The surface this binder covers is made of several helices and adjoining loops on a putative TetR family transcriptional regulator from Hoyosellaceae. The binder is a 69-residue miniprotein with two helices. All structures and binding effects here are model predictions, and experiments might show something different.

Target sequence: MSQKPAKDSASEDRRAVRWEAHKERRRLRILEGAVAAVEELGPDVGVGEIAKRSGVTRAVIYRFFRDRADLDFQIRTHIADEVVAGLMPTFTLDDTAELLIQRAIHTYIEWTKRHPNLHQFVGRRSSRDGSRGPDVATGAKTAMALQVSQMFTMALAIADRETDVAEPLAFALVGLVDSTVNRWRRQKGKGMTAERLETLLAQWIWQLIAINMEGVGVTIAPDVPVAEAISQLSESA

Starting binder: MEDLRDELKKRFKAILEYNQKLWRYARRLRLNGDSSEDVIEALREEQTEAVEEFVKEYKARVRERKKEE

Folding the sequences together gives this model.
């Protein structure tokens, strides 16, 4: 039995990767056309309009997607991934906790204001369409909550404190924002201003963080950069 | 302590970037029929290990700095 050199195996694998990359680029172009169609025409847009904006036929679309439910799931996944990617730059330790919270909330709310059809489309559930597994909105919220949980876990562990509160707190904060913003969007301008909502959410989020940190013996100043605050906690340990 | 803060920032940024790459990979596996719950749990396990390793190293360097004072 001879073991192929890694170089020869890597060369054949790179050809396979190139073919998959070409197919993935075409899939992404279809998804980009679908996002444009949803944005312009609304969440009930037909496959024919998606095909038109993607520069492909309906038949080509169904080569990449099993059926309409699969297409919708992948469109929602694509939109959710872009939302999460747009929020990642706000998670920096160079800023104060107050600024970090404000910037993240503002970024999300501005996205919902600029893309109301996309926001509505991502939030849909397709259980009646035979779709299986968790909906896309739940998956995106889980990804964000795990990122937030890591921030809390790292700070608590550095301070030699129990870390078990990090995950439930993170999920609570993400859920609070999601639920509150969804309700606010449904009011269609009859509710409070975006600026007022951002202020309230930032206050609520900070209070939840502060109360839970006090519960494990940690006091965090909201006006100190997060990296400095974590460093101060390590000095007391 | 300034260089320890810089190391903290660098490590946190690296963890965020790694997690984002893993999340995108998990969503691709979901599109290919793999269970997203299994991938999410694997991601959590890798994140936990990375955080634990960093915290251990960070605390050791803090103790070393206190001895120099």
């Amino acid at each position: 039995m001879s073991q192929k050199p890694a170089k020869d195996s890597a060369s054949e694998d790179r050809r396979a990767v190139r073919w998959e990359a070409h197919k993935e680029r075409r899939r992404l172009r279809i998804l980009e056309g679908a996002v444009a169609a949803v944005e312009e025409l609304g969440p009930d847009v037909g496959v024919g309009e998606i095909a038109k904006r993607s520069g492909v036929t309906r038949a080509v679309i169904y080569r990449f997607f099993r059926d309409r439910a699969d297409l919708d799931f992948q469109i929602r996944t694509h939109i959710a991934d872009e939302v999460v990617a747009g929020l990642m730059p706000t998670f920096t330790l160079d800023d104060t906790a107050e600024l970090l919270i404000q910037r993240a909330i503002h970024t999300y709310i501005e996205w919902t204001k600029r893309h109301p059809n996309l926001h509505q489309f991502v939030g849909r559930r397709s259980s009646r369409d035979g779709s299986r597994g968790p909906d896309v909105a739940t998956g995106a919220k889980t990804a964000m909550a795990l990122q937030v949980s890591q921030m809390f876990t790292m700070a608590l562990a550095i301070a030699d404190r129990e870390t078990d509160v990090a995950e439930p707190l993170a999920f609570a904060l993400v859920g609070l924002v999601d639920s509150t913003v969804n309700r606010w969007r449904r009011q269609k301008g009859k509710g409070m201003t975006a600026e007022r909502l951002e202020t309230l959410l930032a206050q609520w989020i900070w209070q939840l963080i502060a109360i839970n940190m006090e519960g494990v013996g940690v006091t965090i100043a909201p006006d100190v950069p997060v990296a400095e605050a974590i460093s101060q906690l390590s000095e007391s340990a | 302590m300034e260089d320890l803060r810089d190391e903290l920032k660098k490590r946190f940024k690296a963890i965020l970037e790694y997690n984002q790459k893993l999340w995108r990979y998990a969503r691709r596996l979901r599109l290919n029929g793999d269970s997203s719950e299994d991938v999410i749990e694997a991601l959590r396990e890798e994140q936990t290990e990375a955080v634990e390793e960093f915290v251990k190293e960070y605390k050791a360097r803090v103790r070393e700095r206190k001895k120099e004072e």

What happens with M1S/Q47L, when the binder's M1 rests against target E235 and its Q47 against target Q150? The predicted effect is neutral, so the starting design stays. S1 makes a backbone hydrogen bond to E235 and L47 still lies against Q150, which suggests that neither original side chain is essential here.

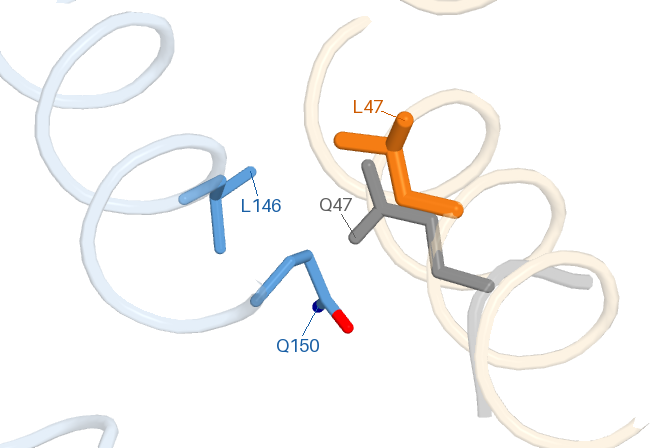
Q47L beside target L146 and Q150, with the old side chain gray, the new one orange and target residues blue. These views use one predicted model apiece and draw its polar contacts as dashes; the text goes by what most predictions agree on, which may be fewer bonds.

How does R30V/E37A fare, given that binder R30 leans on target F73 and binder E37 has no lasting partner? The pair is computed to make little difference and is not kept. V30 only grazes target R132, and A37 stays clear of the target. The F73 contact seems dispensable in this pose.

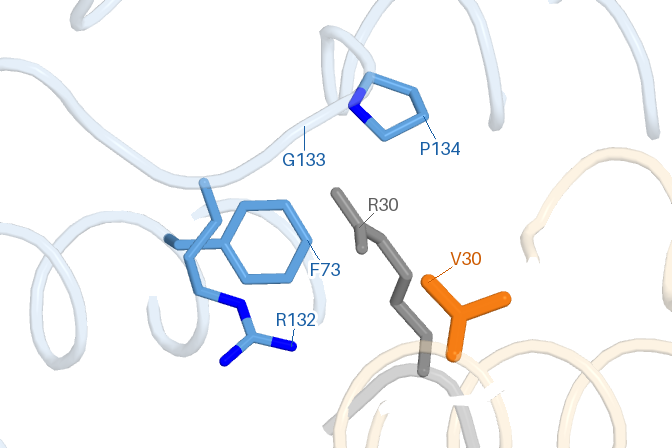
R30V with target F73, R132, G133 and P134.

And Q47E/K59F? Binder Q47 lies against target Q150, while binder K59 hydrogen-bonds to the backbone of target A157, touches I158 and forms a salt bridge with D160. The predicted effect is strongly negative, and the pair is dropped. The model finds no reliable pose, so there are no new contacts to read. Phenylalanine cannot make lysine's polar bonds, but the new charge at 47 could also be responsible.

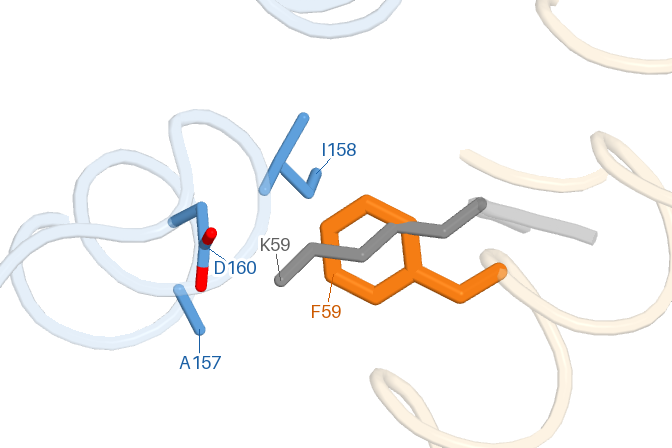
K59F with target A157, I158 and D160.

What does R5V do at a binder position where arginine lies along target E228 and S231? By the model, the variant is about as likely to bind as the starting design, which remains in place. V5 sits against target A227 instead, so a short nonpolar contact apparently serves as well as the long, charged side chain.

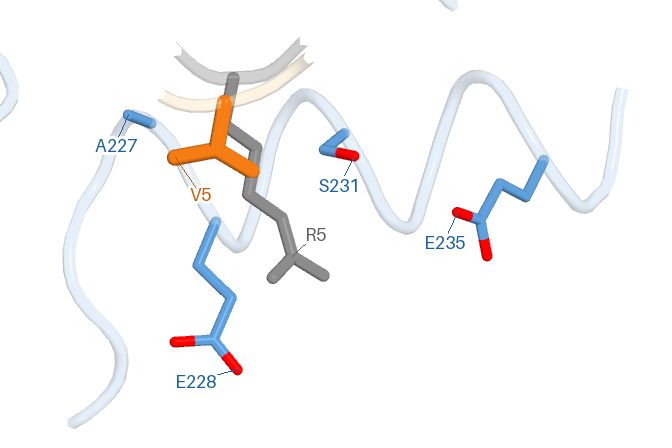
R5V with target A227, E228, S231 and E235.

What comes of L8V/V55K, where binder L8 nestles against target L93, A227 and I230, and binder V55 against target A157 and I158? This trial is computed to be unfavorable and is set aside. The complex cannot be placed with confidence. Both sites are nonpolar, so a shorter side chain at 8 may leave a gap, or a charge at 55 may be hard to accommodate.

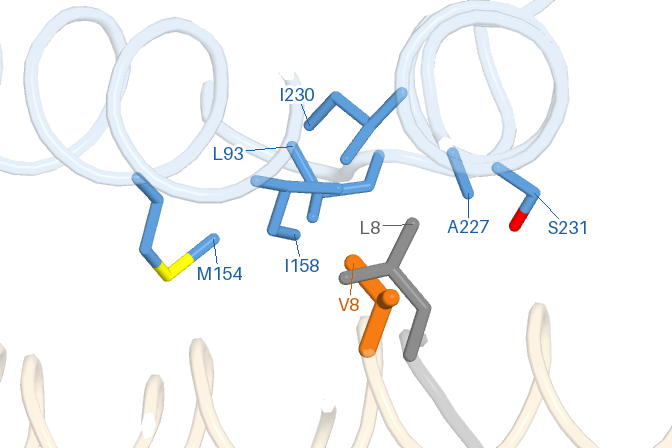
L8V with target L93, M154, I158, A227, I230 and S231.

How does the binder respond to L16A/R30A, which shortens the side chains touching target Q147 and F73, respectively? Predicted binding is essentially unchanged, and neither substitution is retained. A16 just brushes Q147, and A30 makes no consistent contact. Both positions seem to contribute little in the starting pose.

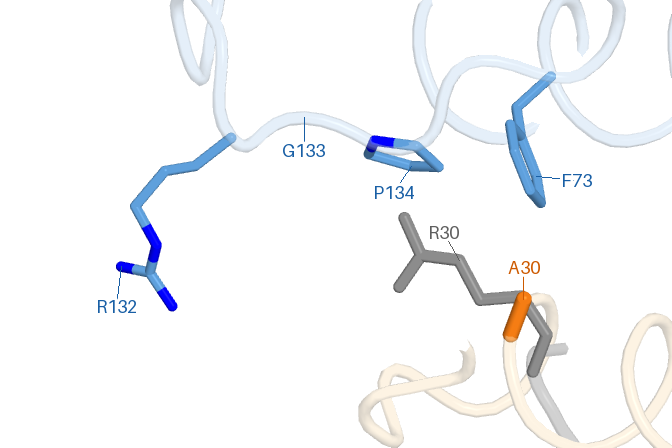
R30A with target F73, R132, G133 and P134.

What about R5N/Q20L, with binder R5 against target E228 and S231 and binder Q20 against target M88? Again the computed effect is neutral, and the starting design stands. N5 only skims target A227, E228 and S231, while L20 keeps the M88 contact. Leucine is a natural neighbor for methionine, but the pair shows no net benefit.

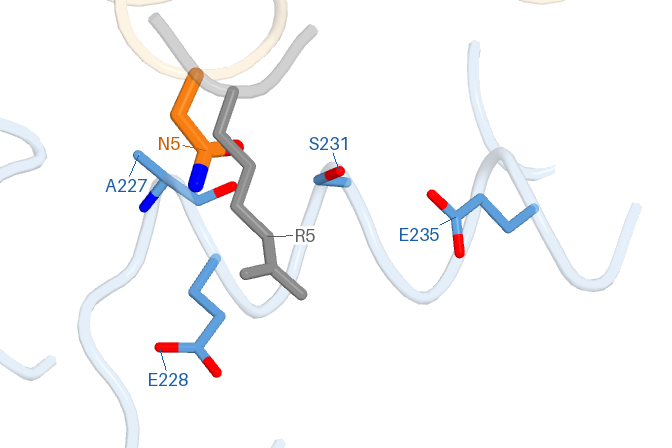
R5N with target A227, E228, S231 and E235.

Where does R44N/Y58Q lead, when binder R44 forms a salt bridge with target E167 and binder Y58 rests on target I158? The variant is less likely to bind, by the model, and is discarded. N44 touches target L146 and hydrogen-bonds to Q150, but Q58 has no steady partner. Binder F54 loses target M154, and binder E41 ends up near the like-charged E167. Poorer charge pairing, lost nonpolar contact or both could explain the result.

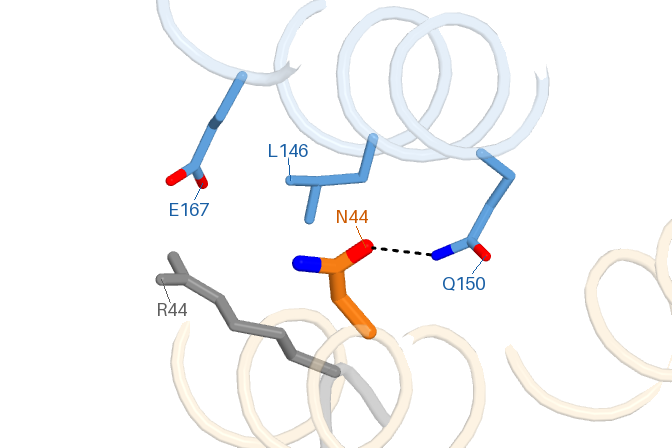
R44N with target L146, Q150 and E167.

What follows from V51L, where the binder's valine meets target Q150 and M154? The predicted effect is negligible, so the valine stays. L51 lies against target T153 and M154, and binder L8 now reaches M154 too, while binder R30 leaves target F73. There seems to be room for the larger side chain, without a clear advantage in this design.

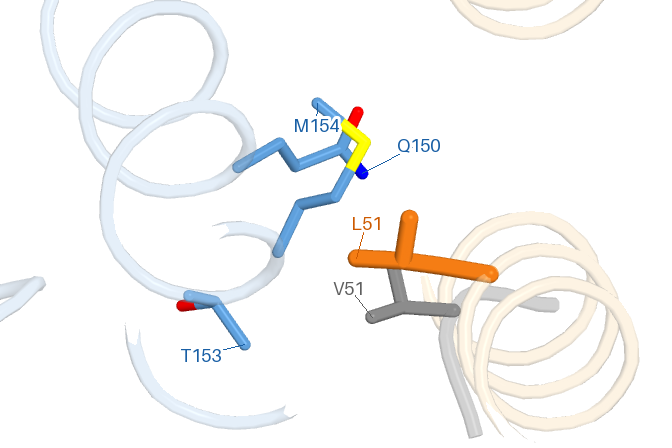
V51L with target Q150, T153 and M154.

How does R5V/F12Y turn out, with binder R5 along target E228 and S231 and binder F12 among target L93, M151 and M154? The predicted effect is positive, and this becomes the best design so far. The pose shifts, with V5 against target A227 and E228. Y12 keeps the ring's nonpolar contacts and adds a hydrogen bond to target Q147, as does binder N19. Since R5V alone is neutral, the tyrosine is the likelier cause, its hydroxyl suiting the polar rim of a nonpolar patch.

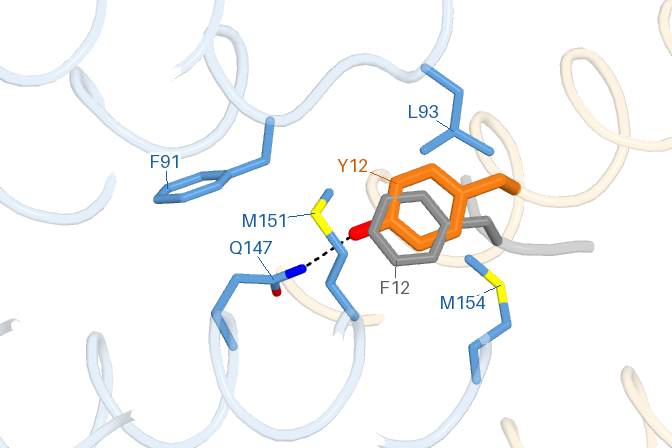
F12Y with target F91, L93, Q147, M151 and M154.

What does Y12F/W23Q do to that design? Binder Y12 holds the contacts just described, and binder W23 lies against target G139 and A143. The combination is computed to be unfavorable, so Y12 and W23 remain. The pose moves again: F12 keeps the nonpolar contacts without the Q147 hydrogen bond, Q23 touches only A143, and binder L43 leaves target L146. The missing hydroxyl and the missing tryptophan ring are both plausible causes.

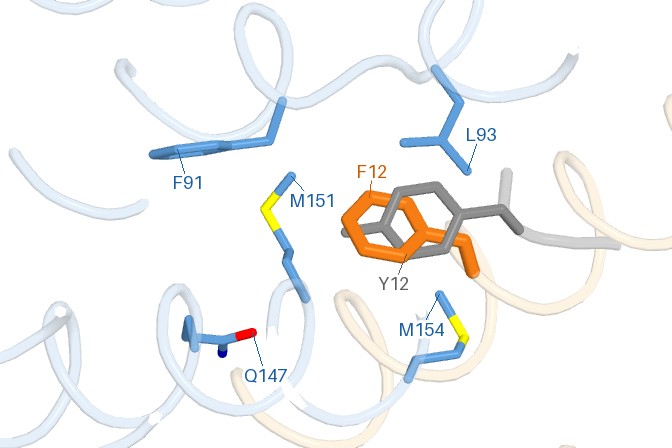
Y12F with target F91, L93, Q147, M151 and M154.

What is the effect of L43Y, where the binder's leucine sits against target L146? By the model, this variant is more likely to bind, and it takes over as the best design so far. Y43 rests on target A143. Binder W23 gains contact with target A85 and M88 and a hydrogen bond to the backbone of D81, though binder R27 loses its salt bridge to D81 and a few other contacts go. The larger ring may help indirectly, by seating the tryptophan more snugly.

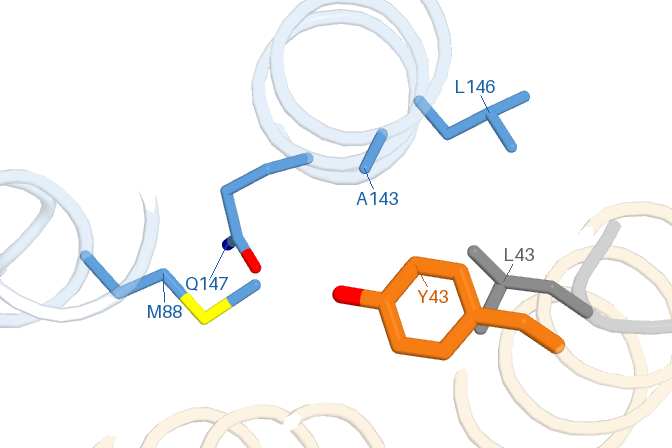
L43Y with target M88, A143, L146 and Q147.

What happens with W23M/I40V? Binder W23 now spans target D81, V84, A85, M88 and A143, including that backbone hydrogen bond, and binder I40 meets target G139 and T142. The predicted effect is negative and large, and both substitutions are rejected. M23 keeps only V84 and M88, and V40 only T142. Salt bridges from binder R27 to target E82 and binder R28 to target E24 also vanish. Methionine lacks tryptophan's broad ring and hydrogen-bond donor, a likely cost, although the smaller residue at 40 may share the blame.

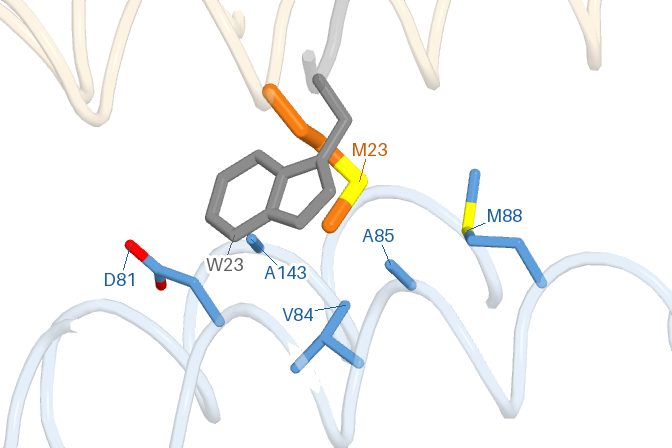
W23M with target D81, V84, A85, M88 and A143.

How does M1S/V51L fare in the design carrying V5, Y12 and Y43, where binder M1 touches target E235 and binder V51 touches target Q150 and M154? It is computed to be favorable and becomes the best design so far. S1 only grazes target S231 and E235. L51 adds target T153 to the valine's contacts, while binder V55 loses target M154 and I158. Leucine may fill this spot better in the altered pose, but both substitutions appear in earlier neutral trials, and neither is tested alone here.

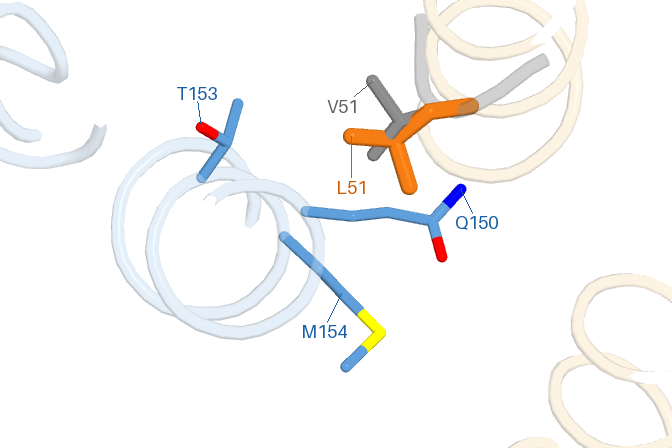
V51L with target Q150, T153 and M154.

And R30V/G33N, now that binder R30 forms a salt bridge with target D81, while G33, in the binder's loop, has no regular partner? The variant is much less likely to bind, by the model, and is not adopted. Neither new residue holds a contact. Farther away, binder Y12 loses a hydrogen bond to target Q150, and binder L16 leaves target P89 and T92. Removing R30 is tolerated in the starting pose, so it may matter only once it pairs with D81. Alternatively, the loop may need glycine's flexibility.

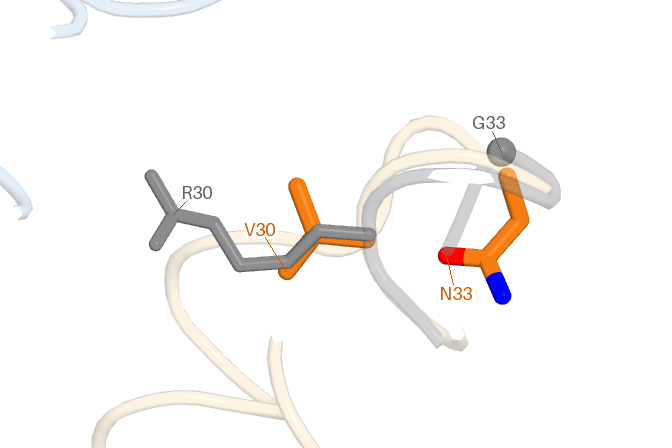
R30V/G33N with the old binder laid onto the new pose and no target residue close enough to draw.

The best design overall carries M1S/R5V/F12Y/L43Y/V51L. It is predicted to be far more likely to bind than the starting design, and its interface is modelled with confidence.

Final binder: SEDLVDELKKRYKAILEYNQKLWRYARRLRLNGDSSEDVIEAYREEQTEALEEFVKEYKARVRERKKEE

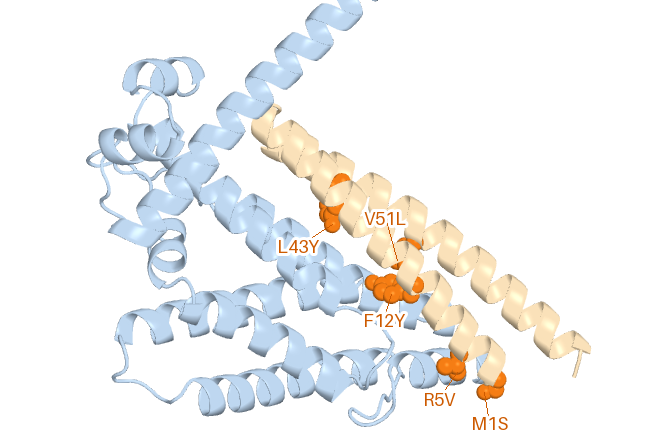
The whole final complex, with the target pale blue, the binder pale orange and side chains that differ from the start as orange spheres.

The predictions favor a binder with aromatic side chains at three positions. Tyrosine at 12 covers target L93 and M154 while hydrogen-bonding to Q147 and Q150, tryptophan at 23 fills the space between target D81, M88 and A143, and tyrosine at 43 lies on target A143 and L146. Nonpolar contacts from binder L8, L51, F54, V55 and Y58 extend the interface over target L93, M154, A157, I158 and I230. Around them, positive side chains meet the target's acidic residues: binder R27 with E82, R28 with E24, R30 with D81, R44 with E167 and K59 with D160. Binder positions 1 and 5 accept small residues.

The predictions argue against shrinking W23, shortening or adding charge to the nonpolar contacts, removing those salt bridges and replacing the loop glycine. Each warning comes from paired substitutions, so the individual costs are uncertain, and a position that seems dispensable in one pose may matter in another.